The target is a GIY-YIG domain-containing protein from Pseudomonadota. The site considered here spans strands and neighbouring helices and loops.

Target sequence: MQTERICCGGCGVSWATAPSFIYCMRFKIPDSSSMTKLGFSKNPRSRLHHQLMCSPEIGGTILRTVAMSTGRAAQSLEKRMHGALKRTHPSAIIPPARYREHLRVKSEIYEARLEPTILAMLNQLGTGADLSV

Starting minibinder, 70 residues: HISRRVRRRIARMKGESPVFRRLLDEVEEFGDEGVSEDFLYDMADDGKEELPPEDYREFLEILEEILDAQ

Structure prediction before any mutation:
């Protein structure tokens, strides 16, 4: 019956305590400059596929991922990163009307010029600037 | 803000399903700030694996309501 259901490798593990990833993805919509999304997901490749909605004209690439010990940690840190980016680069925020009809994404997309800044932030996390290396 | 109505709807889905419990926990944790869009998408993936179709449909409606309220 369903008692032996194999859900996933993390069956019985709360999202809040299961491993996750902060990611940076680049999207290219036809006739538009590239766009950058900072987010988190327990499965970034599945998330990328979902966001593209099987649209072959739209390019999508995972540029970087950083492993986080839990989904709660990933969410908290990702919110702080967005706060910092919006405070320091408000003009880089792309309004949803520019991508809503092309991507399954509601928010949190930035102009391509912010991509190096986001990647630098992720590189610091990857080295564990506070705790490792 | 996530409304009291949405919180009660989540709770009525038999708080016994792990995915509804996880959703309720984060809604209570981040209620005033709002939960992240990425969290909601992770929850949709979990619900697809863990719920029968009619419960999943209800779950998705709740997720969309949360997303629209923020």
């Amino acid at each position: 019956m369903q008692t032996e259901r194999i859900c996933c490798g993390g069956c019985g593990v709360s999202w809040a305590t299961a491993p996750s990833f902060i990611y940076c993805m680049r999207f290219k919509i036809p006739d538009s400059s590239s766009m950058t999304k900072l987010g988190f997901s327990k499965n970034p490749r599945s998330r990328l596929h979902h966001q593209l909605m099987c649209s072959p004209e739209i390019g999508g690439t995972i540029l970087r991922t950083v492993a986080m010990s839990t989904g709660r940690a990933a969410q908290s840190l990702e919110k702080r990163m967005h706060g910092a980016l919006k405070r320091t680069h408000p003009s880089a925020i792309i309004p949803p009307a520019r991508y809503r009809e092309h991507l399954r994404v509601k928010s949190e997309i930035y102009e391509a010029r912010l991509e190096p800044t986001i990647l630098a932030m992720l590189n610091q996390l990857g080295t564990g600037a506070d705790l490792s290396v | 803000h996530i409304s009291r109505r949405v919180r009660r709807r989540i709770a009525r889905m038999k708080g016994e399903s792990p995915v509804f419990r996880r959703l309720l926990d984060e809604v209570e944790e981040f209620g005033d700030e709002g939960v992240s869009e990425d969290f909601l998408y992770d929850m949709a993936d979990d619900g697809k694996e863990e719920l029968p179709p009619e419960d999943y449909r209800e779950f998705l409606e709740i997720l969309e309501e949360i997303l629209d309220a923020q």

All structures and binding effects here are computed and would need experiments to confirm them. Substitutions are always in the binder, and each variant is built on and compared with the running best, initially the starting design.

Q: How is predicted binding affected by F39H+D42V+L67M, in helices 3 and 4, where the starting contacts are uncertain?

A: Negatively. Neither design docks reliably, so contacts cannot explain why.

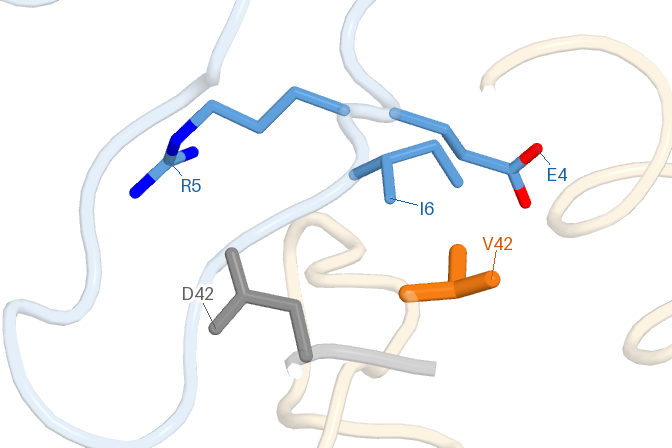
D42V near target E4, R5 and I6, with the old binder overlaid on the new pose (old side chain gray, new orange, target blue). Only one of the repeated predictions is pictured each time, with dashes for its possible hydrogen bonds; only those that persist from model to model count as bonds in the text.

Q: Does D42E+E49A, at helix 3 positions without established contacts, gain or lose predicted affinity?

A: It gains greatly and becomes the running best. E42 lies against target W15, F40 and S41, hydrogen-bonds to K42's backbone and salt-bridges K42 and R47. Glutamate's extra reach plausibly suits this basic patch, though A49, without lasting contacts, may help indirectly.

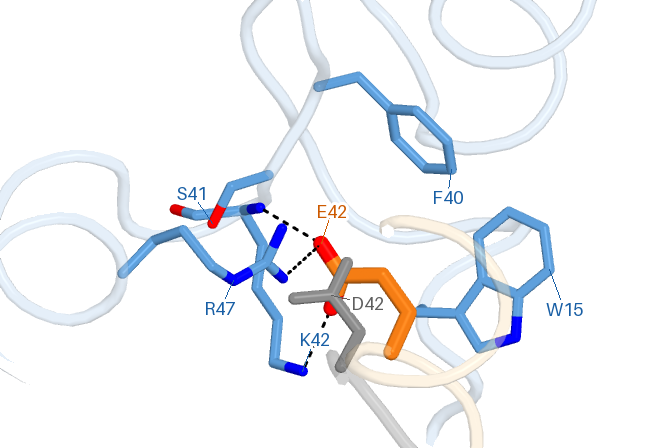
D42E with target W15, F40, S41, K42 and R47.

Q: F30 (helix 2) rests on target Q75 and K79, L67 (helix 4) on target K106, and terminal Q70 is free. With F30N+L67Y+Q70M, is binding predicted to drop?

A: No, it is predicted to rise, and all three are kept. N30 hydrogen-bonds to target K79, Y67 adds a backbone hydrogen bond to target K106, and M70 grazes that lysine. The added hydrogen bonds may account for the gain.

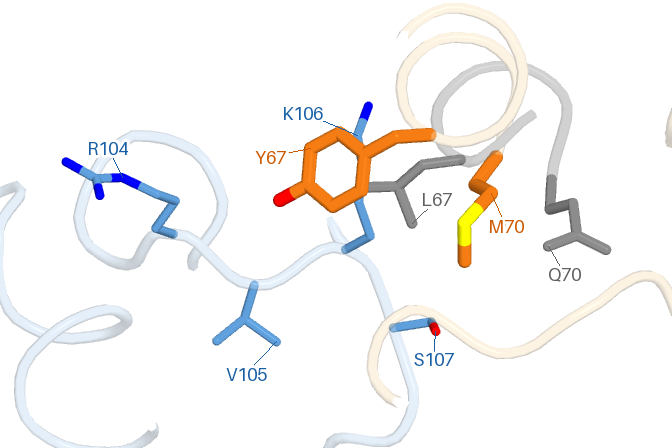
L67Y+Q70M with target R104 through S107.

Q: E33 (helix 2) brushes target K79, while E37 (helix 3) contacts the target's V105–S107 loop near E108. What is E33K+E37T likely to do to binding?

A: Likely enhance it, so both carry forward. K33 makes no lasting contact, and T37 still holds target V105 and K106. The binder shifts, bringing its Y41 against target Q51 and its Y67 against target R104. Removing a negative charge beside target E108 probably helps.

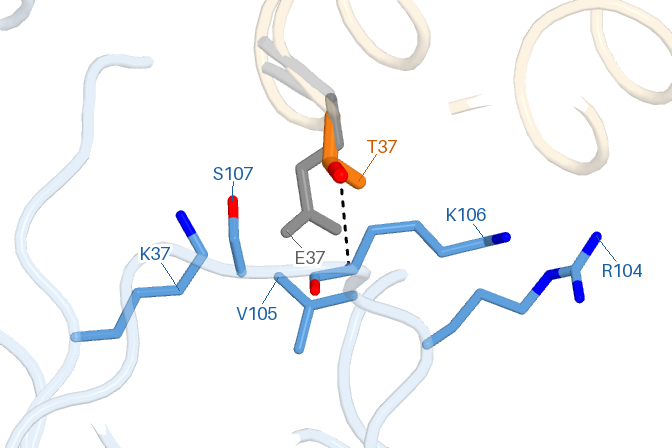
E37T with target K37 and R104 through S107.

Q: P18 (helix 2) and K48 (helix 3) lie outside the interface. After P18A+K48R, does the modelled binder attach better?

A: No, it is predicted to attach less well. Neither replacement engages the target, leaving the loss unexplained.

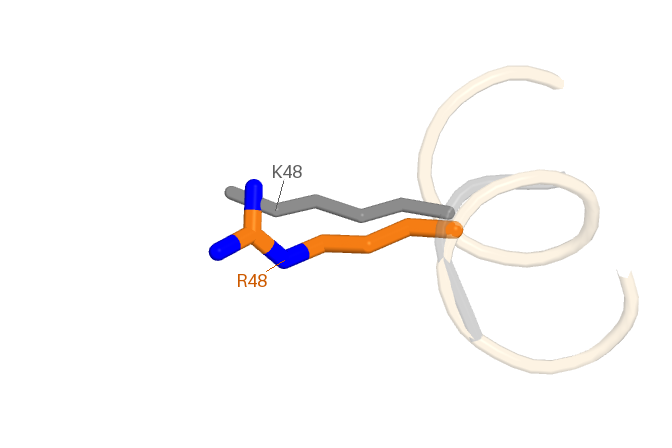
K48R, with no target residue close enough to draw.

Q: Would predicted binding be better or worse after E16K+D32R+I62L, at noncontacting positions in helices 1, 2 and 4?

A: Worse, apparently. The new residues also stay off the target, but binder T37 loses its packing against target V105, suggesting an indirect effect.

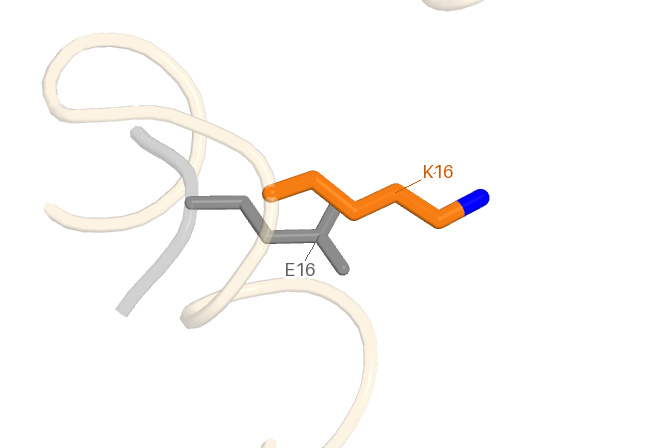
E16K, with no target residue nearby.

Q: How is computed binding affected by P18A+E50M, given that neither P18 nor E50 (helix 3) consistently touches the target?

A: Very negatively. M50 reaches target S14, but the binder shifts, losing its E26 salt bridge to target R72 and packing against target V105 and Q51. The new contacts apparently cannot repay those losses.

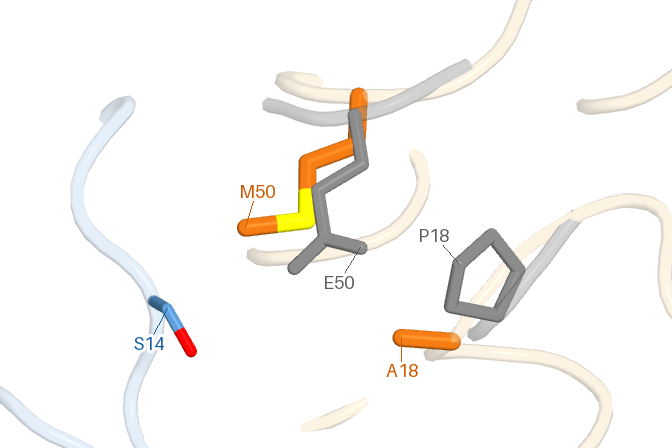
E50M+P18A with target S14, the old binder overlaid on the new pose.

Q: In helix 3, D38 salt-bridges target K37 and R47 and hydrogen-bonds to target Y23 and F40, while D46 engages target S14, W15 and K42. Does D38E+D46H gain or lose predicted affinity?

A: It loses heavily, and no dependable pose remains. Position 38 may need aspartate's short reach, and histidine removes the charge paired with target K42. Either could be responsible.

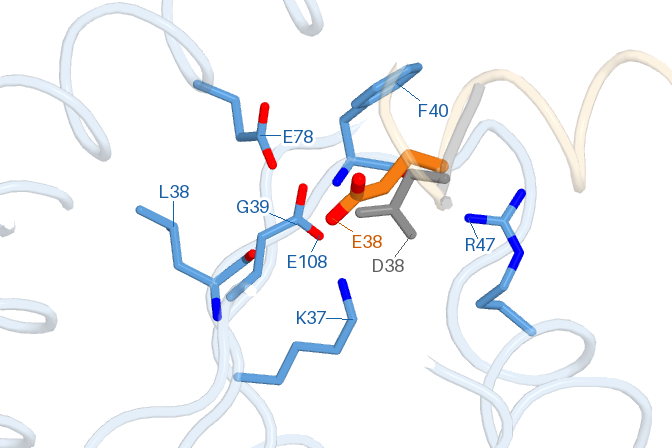
D38E overlaid on the earlier pose, with target residues including K37, F40, R47, E78 and E108.

Q: D45 (helix 3) hydrogen-bonds to target Q51, Y67 holds target R104–K106, and P18 has no partner. With P18A+D45E+Y67W, is binding predicted to drop?

A: Yes, it is predicted to drop. E45 trades target Q51 for a salt bridge with R47, and W67 covers the loop but loses the hydrogen bond to target V105. Those hydrogen bonds may matter, though P18A could also contribute.

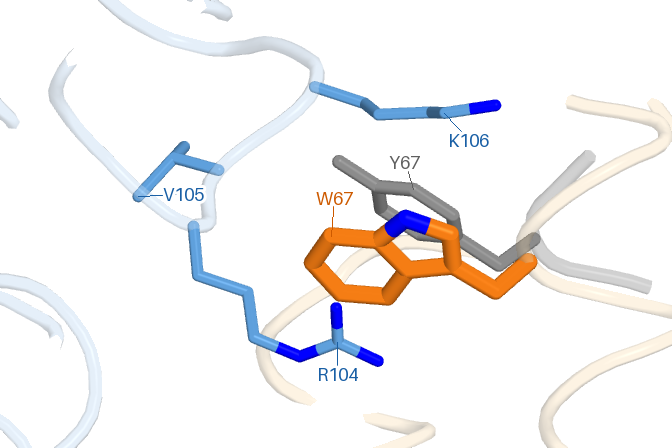
Y67W with target R104, V105 and K106.

Q: E42 touches target W15, F40, S41 and K42 and pairs with R47, while M70 leans on target K106. What is E42Y+M70F likely to do to binding?

A: Likely diminish it sharply. F70 still meets target K106, and Y42 packs broadly and hydrogen-bonds to target S14 and S20. The salt bridge is gone, however, suggesting that charge matters more than bulk at position 42.

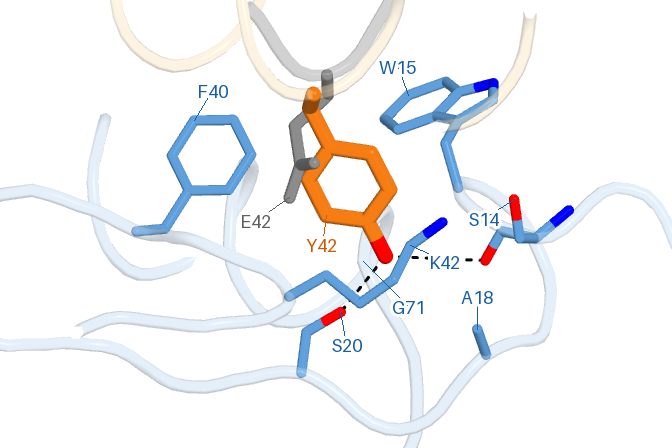
E42Y with target residues including S14, W15, S20, F40 and K42.

Q: E26 (helix 2) pairs with target R72, E50 is free, and Y67 grips target R104–K106. After E26M+E50P+Y67H, does the modelled binder attach better?

A: No, it is predicted to attach far less well, and its placement becomes uncertain. Methionine cannot form the salt bridge, proline may disrupt helix 3, and histidine lacks tyrosine's reach.

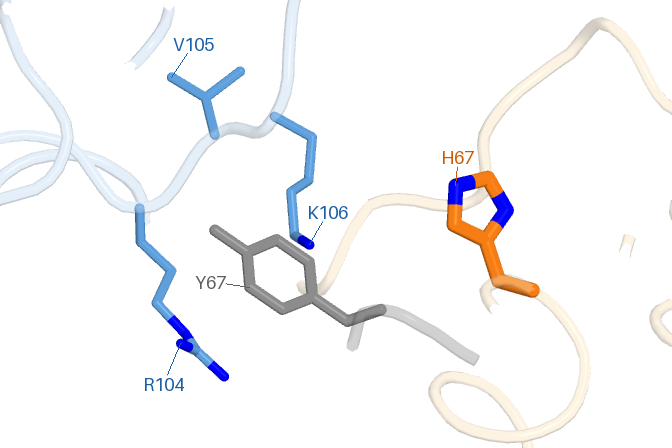
Y67H overlaid on the earlier pose, with target R104, V105 and K106.

Q: I2 (opening loop), K33 and I62 have no lasting target partners. Would predicted binding be better or worse after I2L+K33R+I62L?

A: Better, making this the running best. R33 skims target K79, and binder E26 now rests against target W15. These modest changes do not clearly explain the gain.

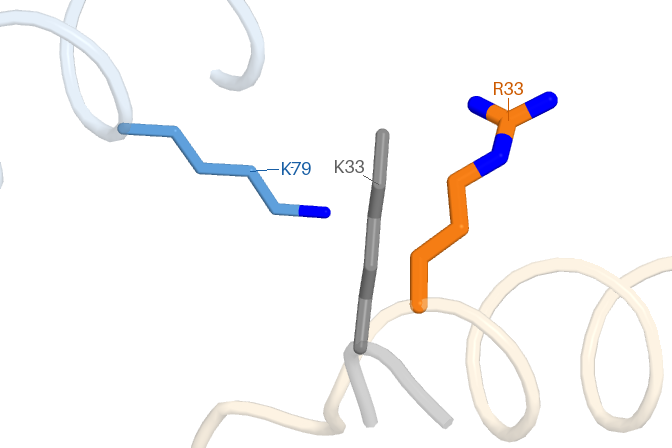
K33R with target K79.

Q: A49 sits off the target, while M70 packs against target K106 and bonds to it through the backbone. How is predicted binding affected by A49D+M70A?

A: Negatively. D49 finds no partner, and A70 only grazes target K106. Alanine is probably too short to lie along the lysine's hydrocarbon stem.

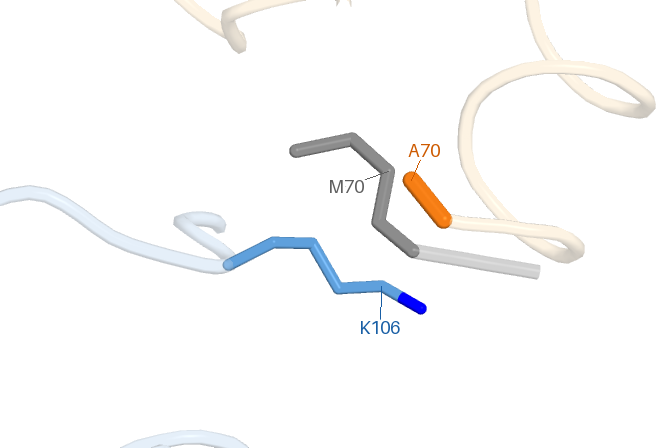
M70A with target K106.

Q: Y41 (helix 3) contacts target R47, Q51, L52 and R104, E42 pairs with target R47, and Y67 bonds to target V105. Does Y41W+E42K+Y67F gain or lose predicted affinity?

A: It loses a great deal, with no reliable docking. Lysine at binder position 42 would face a positive patch, and both tyrosines lose hydroxyls that probably bond to target backbone.

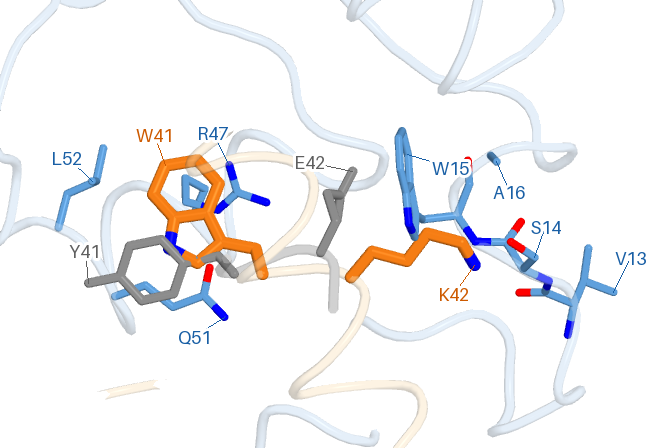
Y41W+E42K overlaid on the earlier pose, with target residues including W15, R47, Q51 and L52.

Q: Loop residue G34 is free, Y41 lies against target R47, Q51 and L52, and E42 meets target W15, F40, K42 and R47. With G34Y+Y41S+E42W, is binding predicted to drop?

A: Yes, it is predicted to drop steeply. In a shifted pose, Y34 reaches target Q75 and E108, S41 retains only target R47, and W42 packs widely without a salt bridge. Aromatic surface again seems a poor replacement for specific polar contacts.

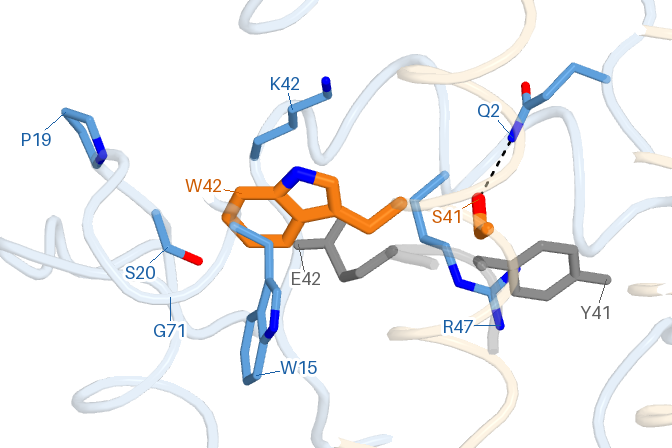
E42W+Y41S with target residues including W15, S20, K42, R47 and G71.

Q: E26 touches target W15 and R72, while Y67 and M70 hold the target's K106 loop. What is E26Y+Y67L+M70S likely to do to binding?

A: Likely diminish it. Y26 hydrogen-bonds to target Q75 but forfeits the salt bridge, L67 packs without hydrogen bonds, and S70 hardly reaches target K106. New polar contacts from binder T37 and D68 apparently fail to compensate.

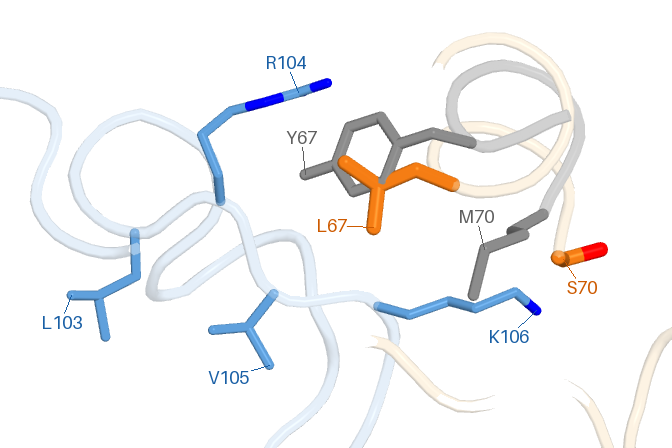
L67 and S70, from Y67L+M70S, with target L103 through K106.

The best design overall carries I2L+F30N+E33R+E37T+D42E+E49A+I62L+L67Y+Q70M. It has a confidently modelled interface and is predicted to bind far better than the start.

Final sequence: HLSRRVRRRIARMKGESPVFRRLLDEVEENGDRGVSTDFLYEMADDGKAELPPEDYREFLELLEEIYDAM

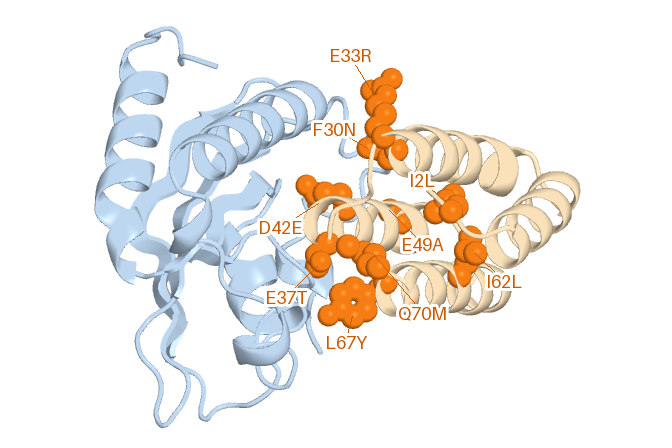
The final complex, target pale blue and binder pale orange, with side chains that differ from the start as orange spheres.

The predictions favor an acidic helix 3 facing the target's basic patch: aspartate at binder position 38 for target K37 and R47, glutamate at 42 for R47, and aspartate at 46 for K42. Binder F39 and M43 supply hydrophobic packing against target W15, while a neutral threonine at 37 suits the neighbourhood of target E108.

Around this core, they favor tyrosines at binder positions 41 and 67, which combine packing with hydrogen bonds to target backbone, and methionine at 70 against target K106. On helix 2, glutamate at 26 pairs with target R72 and asparagine at 30 bonds to target Q75.

The predictions disfavor aromatic or positive residues at 42, replacing either tyrosine or the interface acids at 26, 38 and 46, and shortening residue 70. Variants carrying P18A also fare worse throughout. Because every substitution comes with others, each single-position preference remains an inference.